The target was ZapA from Thiofilum, a bacterial cell division protein, and the sequence used may represent only one domain of it. The site lay near its N-terminus, on two strands and the adjoining loops and helix.

Target sequence: MDNSINPVKVRILDKEFIIACPDGQQVALIDAAKRVDGEMRRLRDGGKIMGIDRIAIVVALNLAHELRNLQQSTVLSTDEHALHEQLQHLQDKLDWLLSQYNKNLPNTSS

The binder was a nanobody, with this starting sequence: EVQLVESGGGLVQAGDSLRLSCTASGRTLSTEIVAWFRQAPGKEREFVSVIQEKSGFTDYADSVRGRFSISADSAKNTVYLQMNSLKPEDTAVYYCAVLIPSVPFVIIWPSGDYHWGQGTQVTVSS

This is the structural model for those sequences.
Amino acid sequence: MDNSINPVKVRILDKEFIIACPDGQQVALIDAAKRVDGEMRRLRDGGKIMGIDRIAIVVALNLAHELRNLQQSTVLSTDEHALHEQLQHLQDKLDWLLSQYNKNLPNTSS
Amino acid sequence: EVQLVESGGGLVQAGDSLRLSCTASGRTLSTEIVAWFRQAPGKEREFVSVIQEKSGFTDYADSVRGRFSISADSAKNTVYLQMNSLKPEDTAVYYCAVLIPSVPFVIIWPSGDYHWGQGTQVTVSS
């Protein structure tokens, strides 16, 4: 079981954290920290939510909501594949009908 | 299974130096994230320093930065904490700890899941 981990420094709300990060995930971690920092700063600067723990909970809920919406979009893409298959079946049937039409057409070039 | 043994603690006077050692069995420390924590009587355990030899990463709590130095000797599977310019407020039980990465992103400081050593007492008299 390879468990390569690397310490990475990130900054959220002007506080430094040291995060143990799986190898190869450092860019993903830094990007995630920037996203979380941005969301937390927006809520703090808006003045509506008091306390860093409450701000963190709201950010987590909004990110979970965003994830759910992205998963819903993936489901719609899967439905588009089903539609594409139906369109392909229709085209196949049309090709078959055209084949029957040409087969039954009186030949004039004889 | 990891087992950690600290040594090098003792009674010293303010201004003195000590070097603590943490030797492991059952796991190679050079690839692990190894930390020192300390706990004074009646206080919560606090972070002191961290090293990962493989990556060359080290860091320190502000209260010890410039006075303490963390290092490793992979041949001896040992991590050291050199404590210089000791003060009475450095008096504590010092623990060696190895991080247990239980989730993809784990906060190393100020707390995490660790394998803990037994601790070694450091007492600094004025």

Residues are numbered sequentially along each chain, not by an antibody scheme. All structures and binding effects were computed rather than measured, and may be mistaken.

In the starting model, the binder's CDR3 loop ran along target residues Ile18 to Pro22, making backbone hydrogen bonds to Ile18 and Ala20. CDR1 and CDR2 mainly met the target's Ser4 to Lys9. Each candidate was made from, and compared with, the best design so far, called the parent.

## Candidate 1: Phe57Thr and Phe105Gln

Phe57Thr and Phe105Gln were evaluated together and predicted to hurt binding. In the parent, Phe57 of CDR2 rested against target Pro7, Lys9 and Ile18, while Phe105 of CDR3 covered target Ile19, Cys21, Pro22 and Leu29. Smaller polar side chains probably suited these largely nonpolar surfaces less well, but the candidate could not be placed reliably, and the two effects could not be separated.

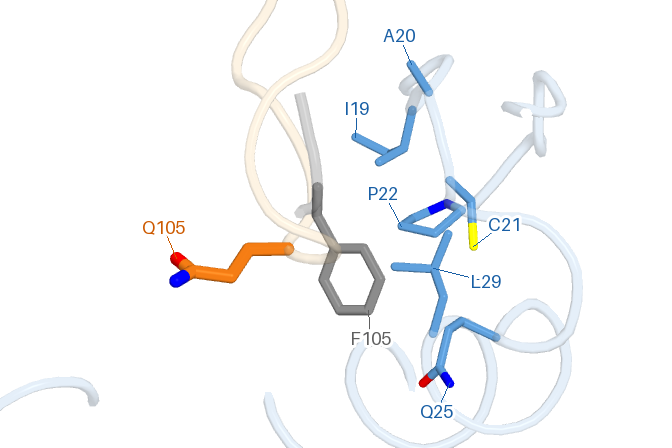
Phe105Gln overlaid on the parent's pose near target Ile19, Cys21, Pro22 and Leu29, with the old side chain gray, the new one orange and target residues blue. Each close-up shows one of several predicted models, with close polar atoms joined by dashes; some don't hold up in repeat predictions, and the text doesn't count them.

## Candidate 2: Phe57Ser

With Phe57Ser alone, predicted binding worsened. No dependable model of the complex emerged, although serine plausibly offered too little nonpolar surface to replace the ring against target Pro7, Lys9 and Ile18.

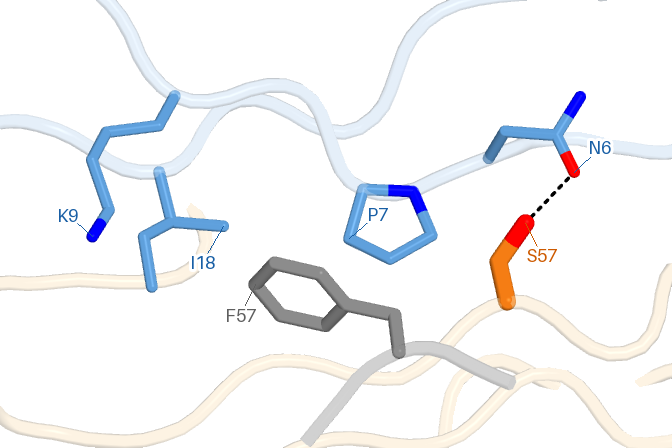
Phe57Ser beside target Pro7, Lys9 and Ile18.

## Candidate 3: Gln52Gly and Phe57Trp

Applied together in CDR2, Gln52Gly and Phe57Trp were predicted to benefit binding, and this candidate became the parent. Glycine gave up the glutamine's hydrogen bond to the backbone of target Ile5 and its contact with Pro7. Of the phenylalanine's partners, tryptophan kept only target Pro7.

The binder shifted, however. Its Lys54 traded a hydrogen bond to target Ser4 for a salt bridge with Asp2, and its Trp109 gained packing and a backbone hydrogen bond with target Ile18. The benefit may have come from this repositioning, which could not be assigned to either mutation alone.

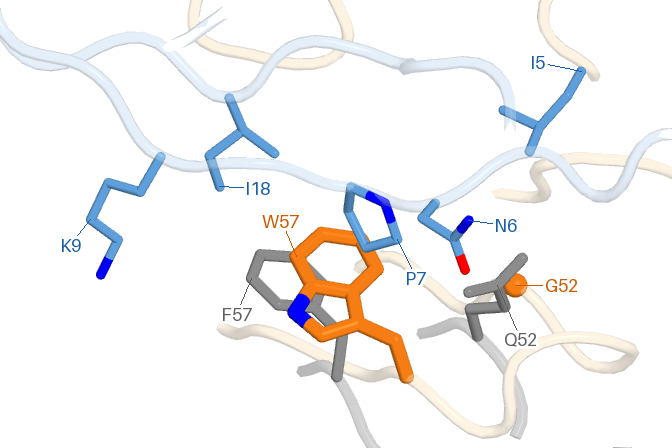
Gln52Gly and Phe57Trp beside target Ile5, Pro7, Lys9 and Ile18.

## Candidate 4: Phe105Ser

Phe105Ser was classed as strongly reducing predicted affinity. The parent's ring lay against target Ile19, Cys21, Pro22, Gln25 and Leu29, where strand and helix came together. The mutant had no trustworthy bound position, suggesting that the ring was an anchor that a small polar group could not replace.

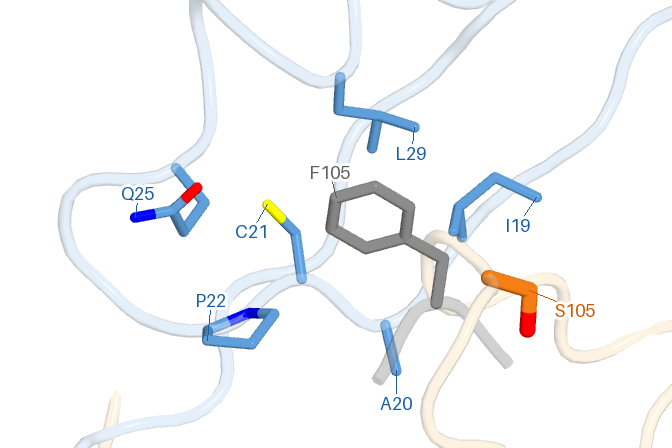
Phe105Ser overlaid on the parent's pose among target Ile19, Cys21, Pro22, Gln25 and Leu29.

## Candidate 5: Phe105His and Ile107Met

When Phe105His and Ile107Met were evaluated, they hurt modelled binding. The binder's Ile107 had touched target Phe17 and Ile19, beside the patch under Phe105, and the new contacts were uncertain. Histidine is smaller and more polar than phenylalanine, and methionine more flexible than isoleucine, so either could have loosened the fit.

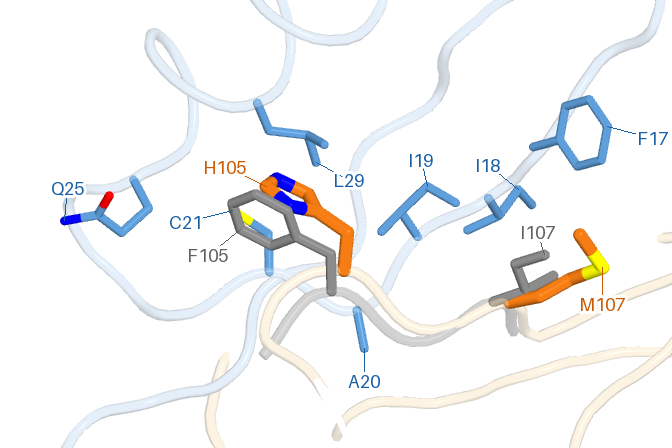
Phe105His and Ile107Met overlaid on the parent's pose near target Phe17, Ile19, Cys21 and Leu29.

## Candidate 6: Pro104Leu

With Pro104Leu in CDR3, predicted binding improved, and the mutation was carried forward. Proline had only grazed target Ala20 and Pro22, whereas leucine packed against Pro22. The binder also resettled: its Thr31 gained contact with target Ser4 and a backbone hydrogen bond to Ile5, and its Ile33 regained target Ala20, although its Ile108 lost much of its packing. Leucine's longer reach and freer backbone may both have contributed.

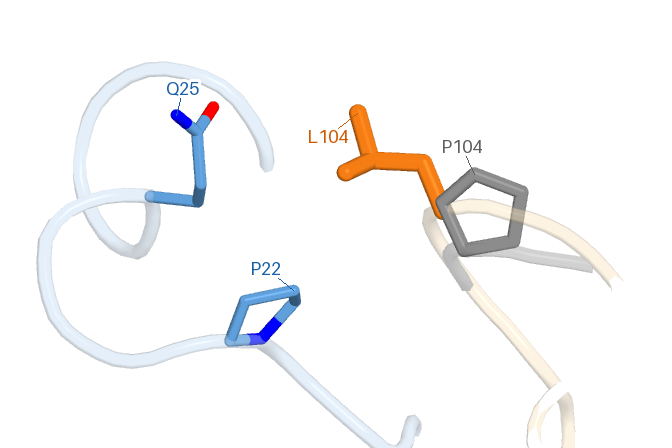
Pro104Leu beside target Pro22 and Gln25.

## Candidate 7: Leu99Phe and Phe105Gly

Applied to this parent, Leu99Phe and Phe105Gly were predicted to be highly detrimental. Leu99 of CDR3 had only brushed target Ile5 and Ala20, while glycine removed the whole side chain that covered target Ile19 and its neighbours. That loss was the likelier cause, given Phe105Ser, but without a reliable structure the effect of the new ring remained unknown.

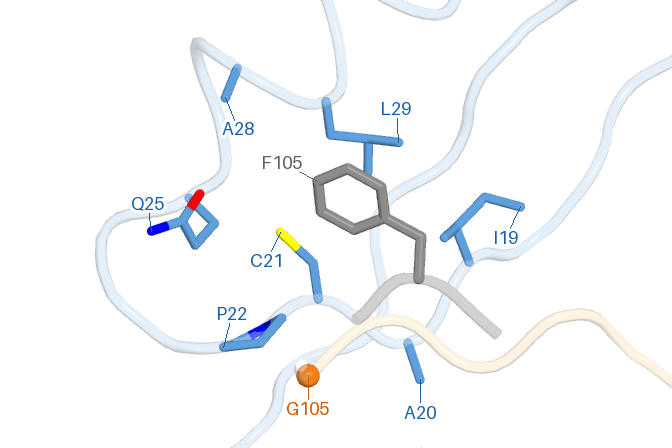
Phe105Gly overlaid on the parent's pose near target Ile19, Cys21, Pro22 and Leu29.

## Candidate 8: Gly52Arg and Leu104Asn

The combination of Gly52Arg and Leu104Asn sharply reduced computed affinity. Arginine brought bulk and charge where glycine had scarcely met target Pro7, and asparagine put a polar amide where leucine had covered target Pro22. Either might have disturbed the fit, but the bound arrangement was unresolved.

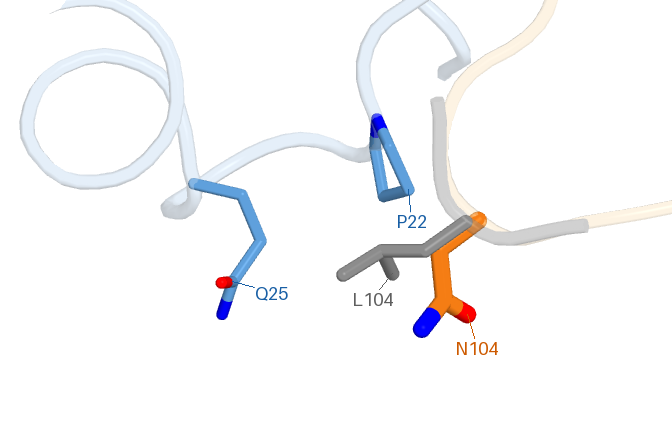
Leu104Asn beside target Pro22 and Gln25.

## Candidate 9: Gly52Asp and Leu104Glu

Evaluated as a pair, Gly52Asp and Leu104Glu were predicted to hurt binding severely. Aspartate made only glancing contact with target Ile5 and Pro7, and glutamate merely skimmed target Ala20 and Pro22, losing the leucine's packing. The binder moved, and its Thr31 lost hold of target Ser4 and Ile5. Carboxylates are costly to remove from water, and these nonpolar surfaces probably offered little in return.

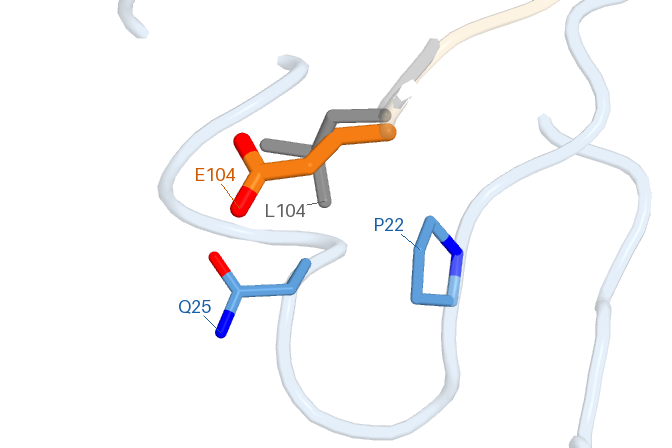
Leu104Glu beside target Pro22 and Gln25.

## Candidate 10: Val106Trp

With Val106Trp in CDR3, predicted binding worsened greatly. Both residues made the same backbone hydrogen bond to target Ala20, so the contacts did not explain the loss. The bulky indole may have been difficult for the loop to accommodate.

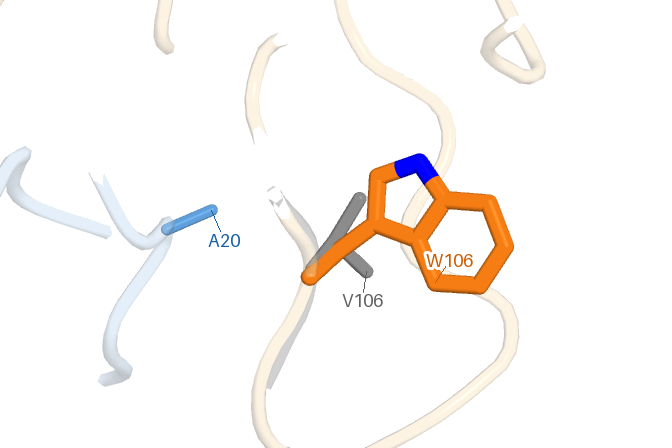
Val106Trp beside target Ala20.

## Candidate 11: Ile33Tyr

Introduced into CDR1, Ile33Tyr was predicted to be very damaging to binding. Isoleucine had spanned target Ile5, Asn6, Pro7 and Ala20, whereas tyrosine packed only against Ile5 and hydrogen-bonded to its backbone. The binder's Ile108 recovered some packing, but its Thr31 lost target Ser4 and Ile5, and its framework Phe47 lost target Ile18. A new hydrogen bond apparently did not repay the loss of a compact, nonpolar fit.

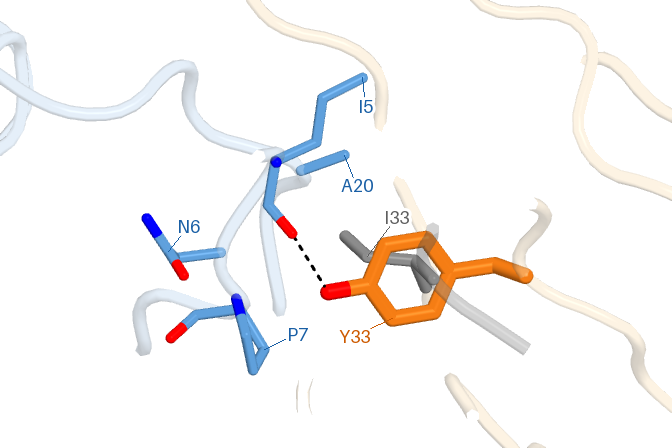
Ile33Tyr among target Ile5, Asn6, Pro7 and Ala20.

## Candidate 12: Thr31Ser and Phe105Ile

Thr31Ser with Phe105Ile was classed as greatly lowering predicted affinity. The complex was too uncertain to show whether serine kept the threonine's contacts with target Ser4 and Ile5. Isoleucine, though hydrophobic, may have been unable to span target Ile19, Pro22 and Leu29 as the flat ring had, but its effect was not isolated.

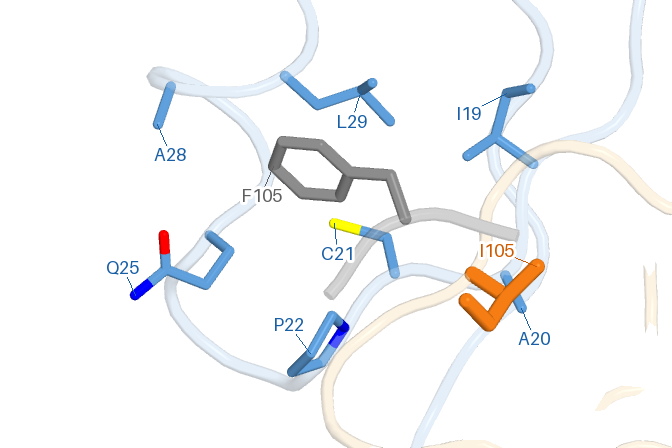
Phe105Ile overlaid on the parent's pose near target Ile19, Cys21, Pro22 and Leu29.

## Candidate 13: Val106Thr and Ser111Gly

Val106Thr and Ser111Gly, evaluated together in CDR3, helped predicted binding and were both retained. Threonine, similar in shape to valine, kept the backbone hydrogen bond to target Ala20, and binder position 111 had no lasting target contact before or after. Elsewhere, the binder's Ser55 gained a backbone hydrogen bond to target Asn6, while its Ile107 left target Phe17. The contacts at the mutated positions did not account for the gain, which may have been indirect.

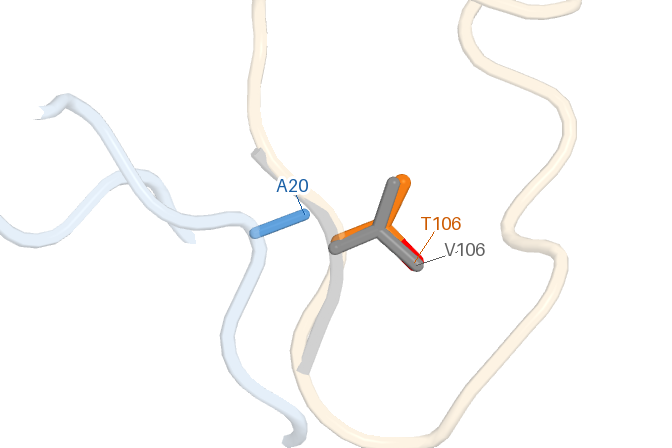
Val106Thr beside target Ala20.

## Candidate 14: Trp57Val

With Trp57Val, predicted binding held about steady, and the parent was kept. Tryptophan by then lay against target Pro7, Lys9 and Ile18. Valine reached only Pro7, which the binder's Val50 now also touched. A smaller nonpolar residue thus seemed sufficient, whereas serine had fared poorly in an earlier parent.

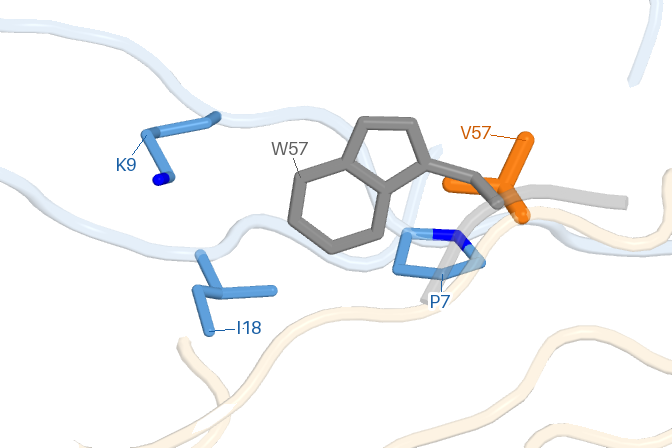
Trp57Val beside target Pro7, Lys9 and Ile18.

## Candidate 15: Thr31His and Thr106Leu

Applied together, Thr31His and Thr106Leu were predicted to be roughly neutral, and neither was adopted. Histidine preserved the contacts with target Ser4 and Ile5 and added hydrogen bonds to Asp2 and Ser4, while leucine kept the backbone bond to target Ala20. The added bonds may have gained little over bonds to water, or the mutations may have offset each other.

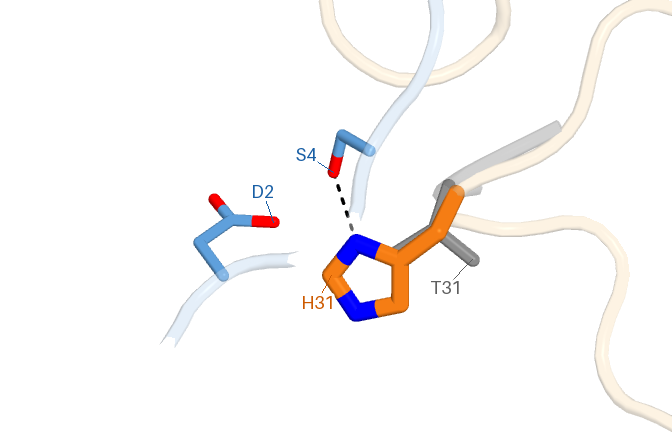
Thr31His beside target Asp2 and Ser4.

## Candidate 16: Ile33Phe and Phe105Leu

The mutant carrying Ile33Phe and Phe105Leu had much lower computed affinity. It put a ring where isoleucine had fitted against target Ile5 and Pro7, and removed the ring over target Ile19 and Leu29. No convincing complex was obtained, and earlier losses at both positions made either mutation a plausible cause.

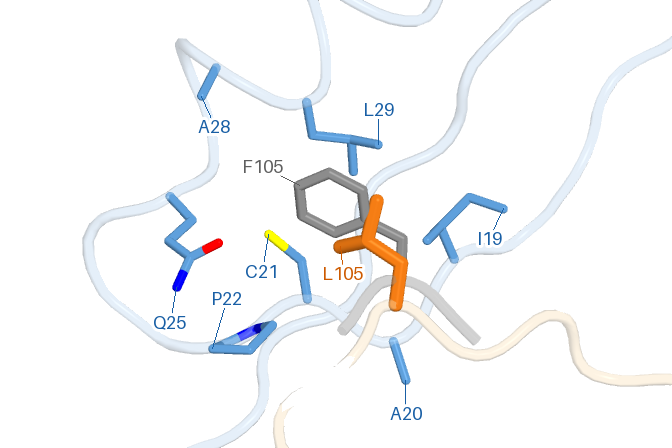
Phe105Leu among target Ile19, Cys21, Pro22 and Leu29.

## Candidate 17: Pro101Lys and Phe105Asp

On evaluation, Pro101Lys and Phe105Asp were predicted to hurt binding badly. The binder's Pro101 had only lightly touched target Ile5, but may have helped to shape CDR3. Aspartate brought a charge to the position facing target Ile19, Cys21 and Leu29, probably a poor match, although the new contacts could not be established.

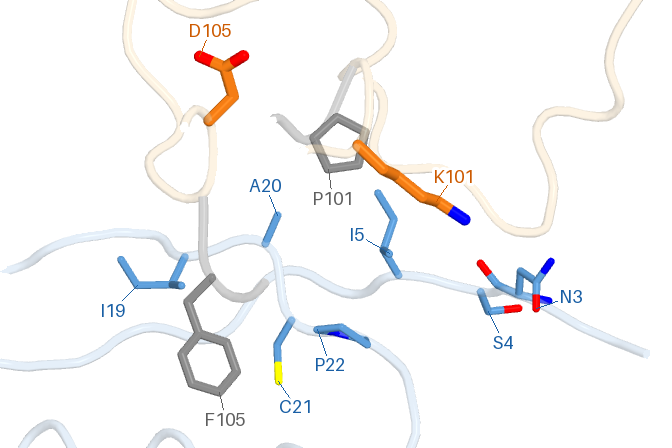
Pro101Lys and Phe105Asp overlaid on the parent's pose near target Ile5, Ile19, Cys21 and Pro22.

## The resulting design

Candidate 13 was the best overall, carrying Gln52Gly, Phe57Trp, Pro104Leu, Val106Thr and Ser111Gly. Its predicted binding was far better than that of the starting nanobody, and its interface was modelled with moderate confidence.

Final sequence: EVQLVESGGGLVQAGDSLRLSCTASGRTLSTEIVAWFRQAPGKEREFVSVIGEKSGWTDYADSVRGRFSISADSAKNTVYLQMNSLKPEDTAVYYCAVLIPSVLFTIIWPGGDYHWGQGTQVTVSS

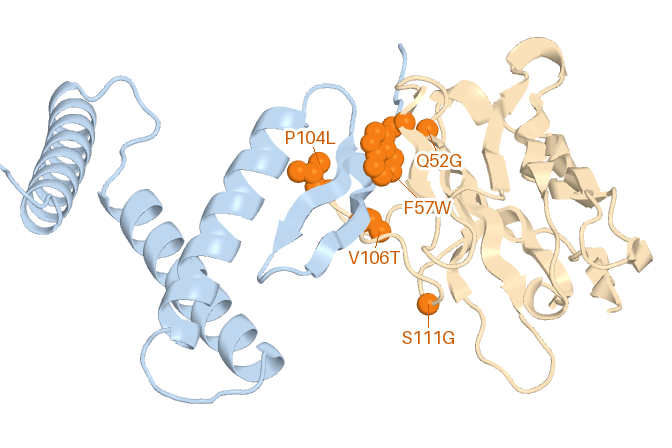
The final complex, with the target pale blue, the binder pale orange and the side chains that differ from the start as orange spheres.

The predictions favored a binder that paired its backbone with the target's strands and covered the nonpolar surfaces beside them. Binder positions 31, 106 and 108 made the backbone bonds, to target Ile5, Ala20 and Ile18 respectively. The clearest side-chain preferences were phenylalanine at 105, over the target's Ile19 and Leu29 patch, compact isoleucine at 33, and leucine at 104 against target Pro22. Position 57 suited a nonpolar residue against target Pro7, with valine serving about as well as tryptophan. Binder Lys54 formed salt bridges with target Asp2 and Asp23, and binder Asp59 with target Lys9, though neither was varied.

The predictions argued above all against replacing the binder's Phe105, since every candidate lacking it fared worse, although only serine was tested alone. They also disfavored aromatic rings at 33, serine at 57 and tryptophan at 106, where valine, threonine and leucine all appeared acceptable. Less certainly, because the mutations came in pairs, they disfavored a charge in place of Gly52 and polar or charged residues at 104.